The target was the oligo-beta-mannoside-specific phosphotransferase enzyme IIA component, a bacterial protein belonging to a sugar uptake system. The site was a helical surface on which hydrophobic side chains lay among small polar residues and charged groups, and the binder was a nanobody.

Target sequence: MEGLELTAFQIISSVGTARSCYIEAIQAAKKSDYEEAEKLIKEGDEAFIEGHDAHAGLLQKEASGEGNTVNLLILHAEDQLMSAEAFKTIALEFIDAYKRIEALEKKA

Starting nanobody: EVQLVESGGGLVQPGRSLTLSCAASGFSLEDNYMGWYRQAPGKQRELVAAILGDVAAYADSVKGRFTISRDNAKNSIYLQMNSLRPEDTALYYCAAEDDEIFLNYWGQGTQVTVSS

Nothing here rests on binding measurements; every structure and outcome was predicted. Residues are numbered sequentially along each chain, without an antibody numbering scheme.

In the starting model, binder residues Tyr33 in CDR1, Leu47 in the framework, and Ala50, Leu52, Val55 and Ala57 in CDR2 gathered around target Phe9. Framework Tyr37 formed a hydrogen bond with target Ser13. Further along the site, CDR3 met the target's Arg19, Ser20, Ile23 and Phe87. Each trial made several replacements in the best design so far, called the current lead, and was compared with it.

Trial 1 combined p.Ile51Trp and p.Leu52Val in CDR2 with p.Phe102Trp in CDR3, and was far inferior to the starting design by the score. Binder Ile51 had only grazed target Phe9, Leu52 had rested against Phe9 and His76, and Phe102 had lain on target Arg19 and Phe87. The variant could not be placed reliably on the target, so its contacts were unknown. Two bulky tryptophans may have been hard to accommodate, although the shorter valine could also have contributed.

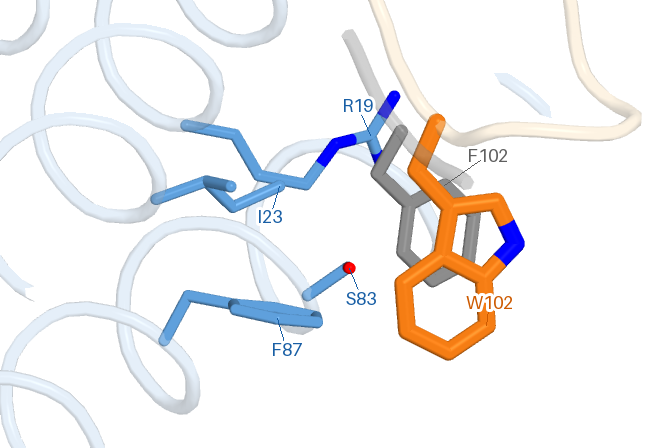
The replacement p.Phe102Trp is shown with the old side chain in gray, the new one in orange, and target Arg19, Ile23, Ser83 and Phe87 in blue. Each close-up shows one of several predicted models, with close polar atoms joined by dashes; the discussion ignores those that don't recur across predictions.

In trial 2, p.Ala50Ile, p.Ala57Ile and p.Phe102Met gave a design that the score rated far inferior. Both CDR2 alanines had touched target Phe9, and Ala57 had also met target Glu5 and Leu6. Again, no trustworthy complex emerged. An alanine that already reaches the target often has little spare room, so the branched isoleucines may have crowded the interface. The effect of methionine could not be separated from theirs.

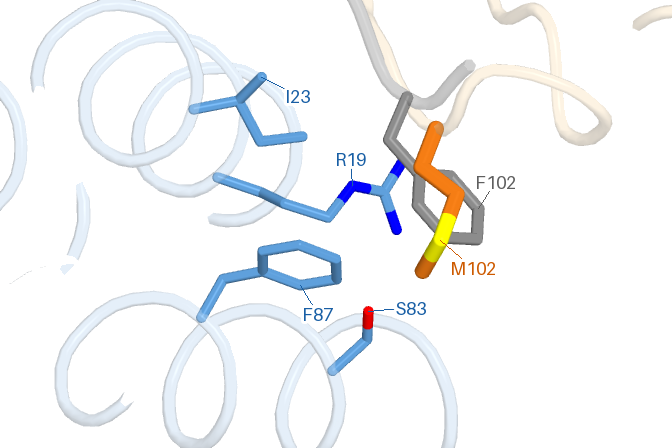
The replacement p.Phe102Met is shown beside target Arg19, Ile23, Ser83 and Phe87.

Trial 3 made two CDR3 replacements, p.Phe102Leu and p.Asn104Gln, and proved superior by the score. Leucine preserved the packing against target Arg19 and Phe87, showing that this contact did not require an aromatic ring. Binder Asn104 had rested on target Ser20 and formed a backbone hydrogen bond with it. Glutamine, longer by one methylene, kept that bond, packed against target Thr17, and hydrogen-bonded to both Thr17 and the backbone of target Ser13. The added reach plausibly helped, though neither replacement was tested alone. Both entered the current lead.

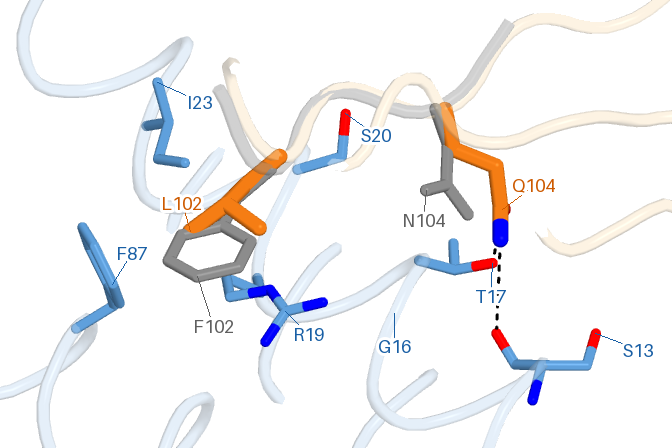
The replacements p.Asn104Gln and p.Phe102Leu appear with target Ser13, Thr17, Arg19, Ser20 and Phe87.

Trial 4 paired p.Met34Ala in CDR1 with p.Glu97Gln in CDR3, and the result was superior to the current lead. Binder position 34 had no consistent contact with the target before or after. Binder Glu97 had formed a salt bridge with target Arg19, whereas the neutral glutamine hydrogen-bonded to the backbone of target Ile12. Meanwhile, binder Gln104 lost its bond to the target Ser13 backbone. An amide can donate a hydrogen bond and costs less to bury than a carboxylate, which may have outweighed the lost salt bridge, but an indirect effect of Ala34 was also possible. Both replacements were carried forward.

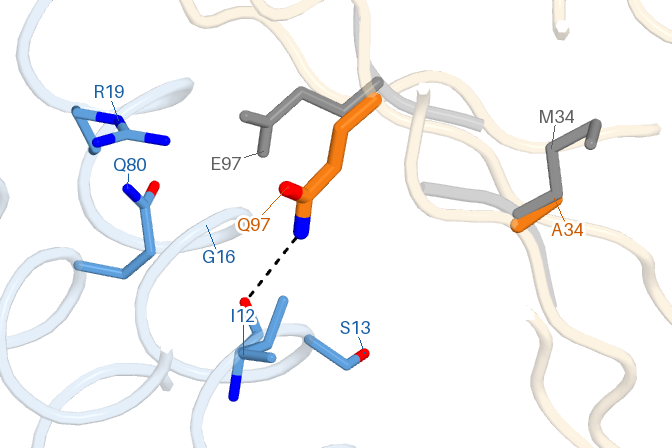
The replacements p.Glu97Gln and p.Met34Ala are drawn with target Ile12, Ser13, Gly16, Arg19 and Gln80.

With p.Tyr33Phe and p.Ala56Thr, trial 5 came out about level by the score. Phenylalanine covered target Phe9, Ile12 and Ser13 just as tyrosine had, suggesting that the hydroxyl was dispensable. Position 56 in CDR2 stayed at the fringe of the interface. Elsewhere, binder Gln104 gained a hydrogen bond to target Ser13, while binder Leu102 lost a contact with target Ile23. The current lead was unchanged.

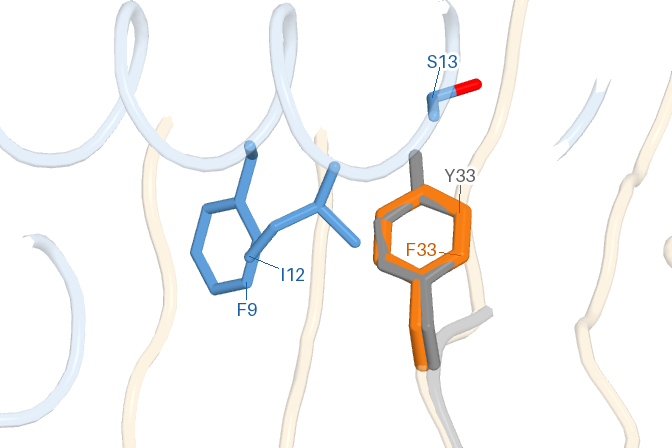
The replacement p.Tyr33Phe is shown against target Phe9, Ile12 and Ser13.

Trial 6 introduced p.Val55Leu and p.Ala57Gly into CDR2 and was roughly equivalent to the current lead. Binder residue 55 moved its packing from target Phe9 to Leu73. Glycine gave up the alanine's contacts with target Glu5 and Leu6 and only brushed Phe9. The new contact may have offset those losses, or neither change may have mattered much. Neither was kept.

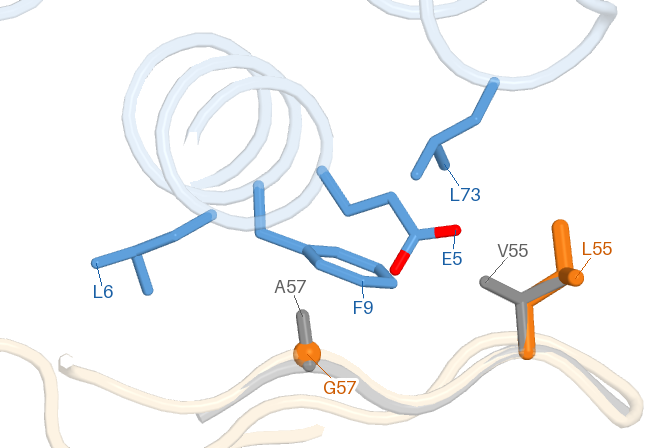
The replacements p.Ala57Gly and p.Val55Leu appear with target Glu5, Leu6, Phe9 and Leu73.

Trial 7 brought together p.Tyr33Phe, p.Leu52Glu and p.Ile101Val, and by the score it was superior. In the current lead, binder Leu52 had packed only against target Phe9. Glutamate retained that contact and added a hydrogen bond to target His76, consistent with a side chain whose methylenes can lie against a ring while its tip accepts a bond. Binder Phe33 kept the tyrosine's contacts, residue 101 remained only marginally in touch with target Ile23, and Gln104 again gained a bond to target Ser13. Since Phe33 and that bond had also appeared in the level result of trial 5, Glu52 was the likeliest contributor, though this was not isolated. All three replacements joined the current lead.

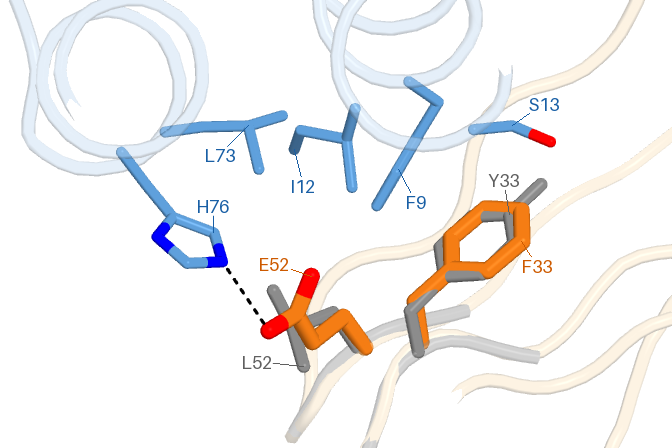
The replacements p.Tyr33Phe and p.Leu52Glu are shown with target Phe9, Ile12, Ser13, Leu73 and His76.

Trial 8 tested p.Ala50Met with p.Leu103Tyr and was inferior by a wide margin. Binder Ala50 had sat against target Phe9, and Leu103 in CDR3 against target Ser20 and Ile23. Both replacements added bulk where the surfaces already met, and the prediction settled on no dependable arrangement. Crowding was a reasonable inference, particularly as position 50 had also been enlarged in trial 2.

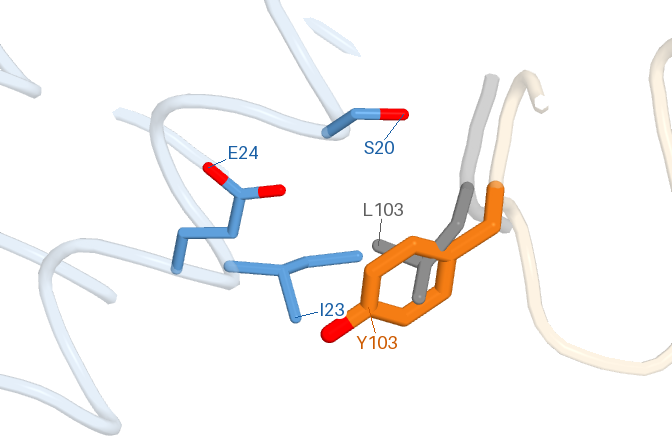
The replacement p.Leu103Tyr is drawn near target Ser20, Ile23 and Glu24.

The replacements of trial 9, p.Ala50Val, p.Ala59Ser and p.Gln104Arg, left the design inferior by the score. Binder Val50 still touched target Phe9, and residue 59 still only skimmed target Leu6. Binder Arg104 kept hydrogen bonds to target Ser13, Thr17 and Ser20, but lacked the Ser13 backbone bond and the Gly16 packing that glutamine showed in the current lead. Binder Leu47 also lost its packing against target Leu6 and Phe9, and binder Glu52 its bond to target His76, as might happen if valine had nudged the surfaces apart. A new salt bridge from binder Lys63 to target Glu2 and new packing of binder Tyr37 on target Ser13 did not make up the difference.

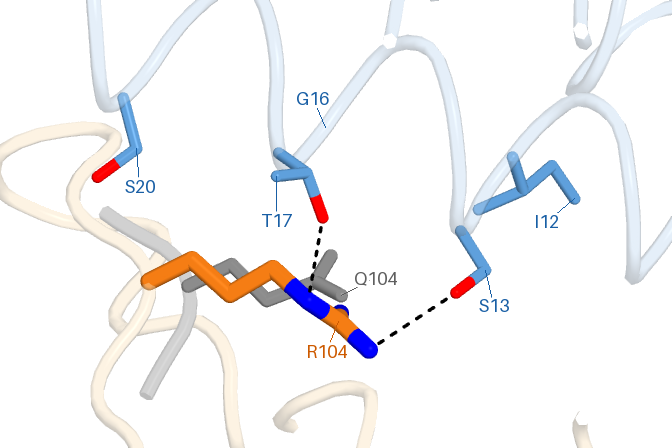
The replacement p.Gln104Arg appears with target Ile12, Ser13, Gly16, Thr17 and Ser20.

In trial 10, p.Ala56Thr and p.Leu103Met made no appreciable difference to the score. Methionine kept the leucine's contacts with target Ser20 and Ile23 and extended to Glu24, so a flexible hydrophobic chain appeared acceptable there. Binder Thr56 remained peripheral, and binder Gln104 lost its packing against target Thr17. The current lead stayed in place.

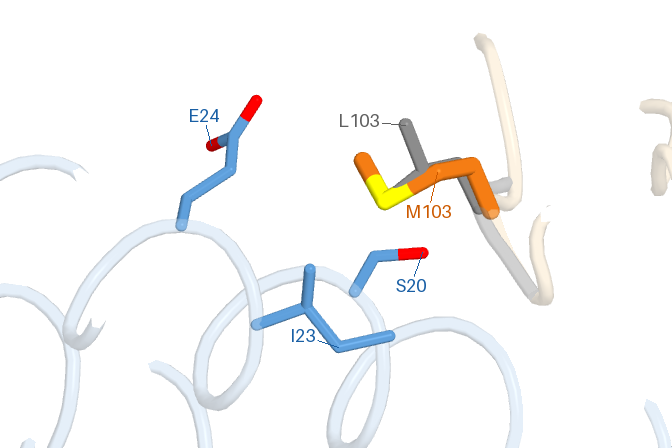
The replacement p.Leu103Met is shown beside target Ser20, Ile23 and Glu24.

Trial 11 combined p.Phe33Trp, p.Glu52Ile and p.Leu102His, with a greatly inferior result. Tryptophan still covered target Phe9, Ile12 and Ser13, and histidine still lay against target Arg19 and Phe87. Isoleucine kept the contact with target Phe9 but could not hydrogen-bond to His76. That loss alone did not readily explain so large a decline. The bulk of tryptophan or the polarity of histidine may have added a cost.

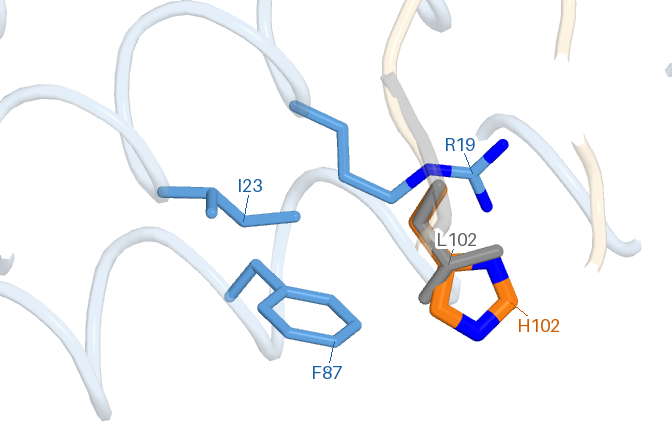
The replacement p.Leu102His is drawn with target Arg19, Ile23 and Phe87.

For trial 12, p.Ile51Leu and p.Leu102Gly produced a design inferior to the current lead. Binder residue 51 had little contact with target Phe9 in either form. Glycine at 102 removed the side chain that had rested on target Arg19 and Phe87, leaving only glancing approaches to Arg19, Ser20 and Ile23. Lost packing was the simplest explanation, perhaps compounded by a more flexible CDR3.

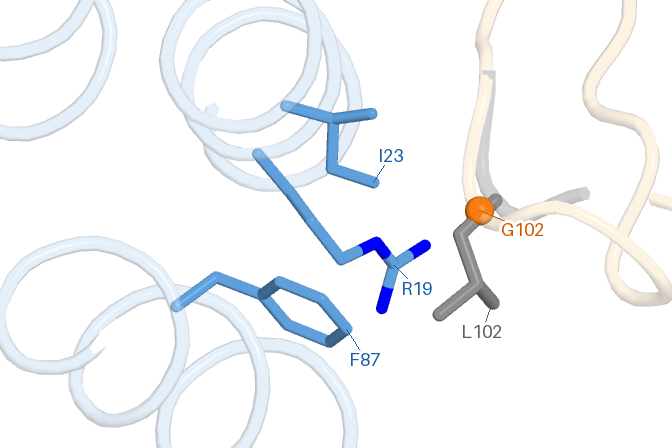
The replacement p.Leu102Gly appears beside target Arg19, Ile23 and Phe87.

Trial 13 carried p.Tyr58Asn, p.Gln97Arg and p.Gln104Leu, and the score judged it inferior. Binder residue 58 stayed at the edge of the site, near target Leu6. Arginine at 97 exchanged the bond to the target Ile12 backbone for one to His76, and placed a positive charge close to target Arg19. Leucine at 104 retained packing on target Gly16 and Thr17 and the backbone bond to Ser20, but lost the hydrogen bonds to Ser13 and Thr17. Repulsion and lost polar contacts could each have hurt, despite added packing between binder Glu52 and target His76.

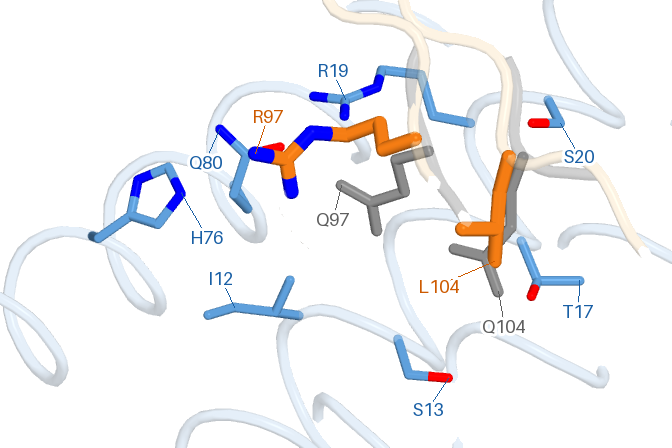
The replacements p.Gln104Leu and p.Gln97Arg are shown with target Ile12, Ser13, Thr17, Arg19, Ser20 and His76.

Trial 14 joined p.Glu52Ala to p.Leu102Phe and was inferior by the score. Phenylalanine, the original residue at binder position 102, met target Arg19 and Phe87 as leucine had. Alanine at 52 still touched target Phe9 but gave up the hydrogen bond to His76. This supported a role for that bond, although a preference for leucine at 102 would also have fitted both this result and trial 3.

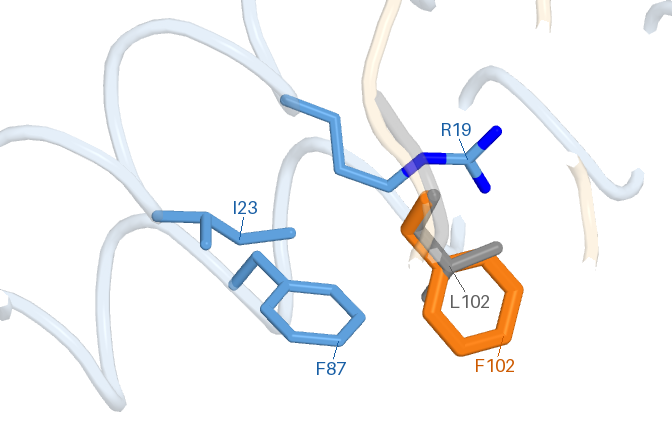
The replacement p.Leu102Phe is drawn against target Arg19, Ile23 and Phe87.

In trial 15, p.Ala57Val and p.Val101Leu yielded a far inferior design. Binder Val57 touched the same target residues as alanine, namely Glu5, Leu6 and Phe9, and residue 101 still scarcely reached target Ile23. The contacts therefore did not explain the outcome. Limited room at 57 was one possible reading, because glycine had been tolerated there, whereas valine and isoleucine both accompanied large declines.

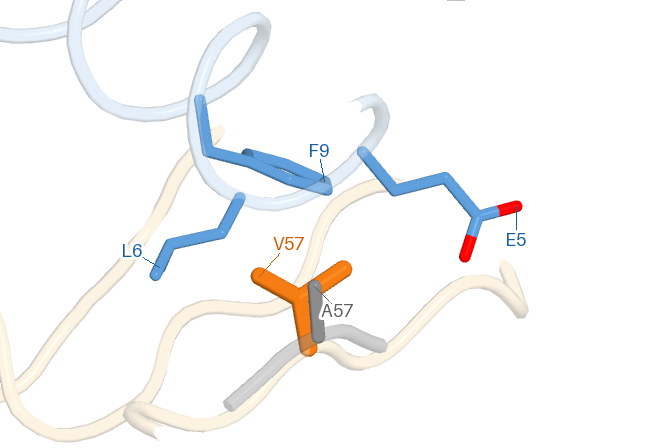
The replacement p.Ala57Val appears with target Glu5, Leu6 and Phe9.

Trial 16 changed adjacent CDR3 residues through p.Leu102Val and p.Leu103Pro, and was far inferior by the score. The shorter valine lost target Phe87 and hardly reached Arg19, while proline kept target Ser20 but lost Ile23. Binder Gln97 also lost its bond to the target Ile12 backbone, and Gln104 its packing on target Thr17, although binder Val55 gained contact with target Glu5. Losses spread along CDR3 suggested a distorted loop, which proline's constrained backbone could have caused.

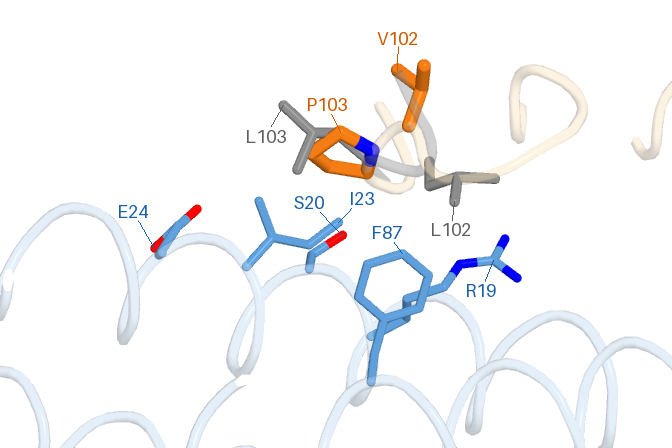
The replacements p.Leu103Pro and p.Leu102Val are shown with target Arg19, Ser20, Ile23, Glu24 and Phe87.

The best design overall came from trial 7 and carried p.Tyr33Phe, p.Met34Ala, p.Leu52Glu, p.Glu97Gln, p.Ile101Val, p.Phe102Leu and p.Asn104Gln. It was far superior to the starting nanobody by the score, and its interface was predicted with moderate confidence.

Final nanobody: EVQLVESGGGLVQPGRSLTLSCAASGFSLEDNFAGWYRQAPGKQRELVAAIEGDVAAYADSVKGRFTISRDNAKNSIYLQMNSLRPEDTALYYCAAQDDEVLLQYWGQGTQVTVSS

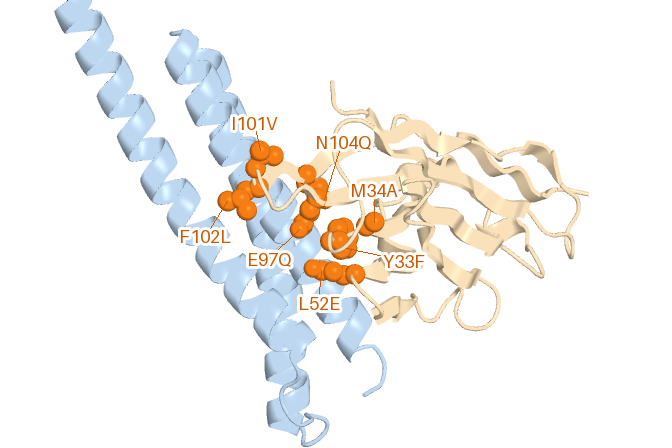
The whole final complex is shown with the target in pale blue, the binder in pale orange, and the side chains that differ from the start as orange spheres.

Because replacements always came in groups, the preferences at single positions remained inferences. Around target Phe9, the predictions favored a close-fitting cluster of binder residues: phenylalanine or tyrosine at 33, the retained Leu47 and Val55, and small side chains at 50 and 57. Glutamate suited binder position 52, where it could both touch target Phe9 and hydrogen-bond to His76. In the middle of the site, they favored neutral hydrogen-bonding groups, with binder Gln97 reaching the target Ile12 backbone, Gln104 engaging target Ser13, Thr17 and Ser20, and the unvaried Tyr37 bonding to target Ser13. Beyond these, they favored leucine at binder position 102 against target Arg19 and Phe87, and leucine or methionine at 103 against target Ser20 and Ile23. The predictions disfavored binders that enlarged 50 or 57, put tryptophan at 33, dropped the bond to target His76, put arginine at 97, replaced glutamine at 104, moved away from leucine at 102, or placed tyrosine or proline at 103.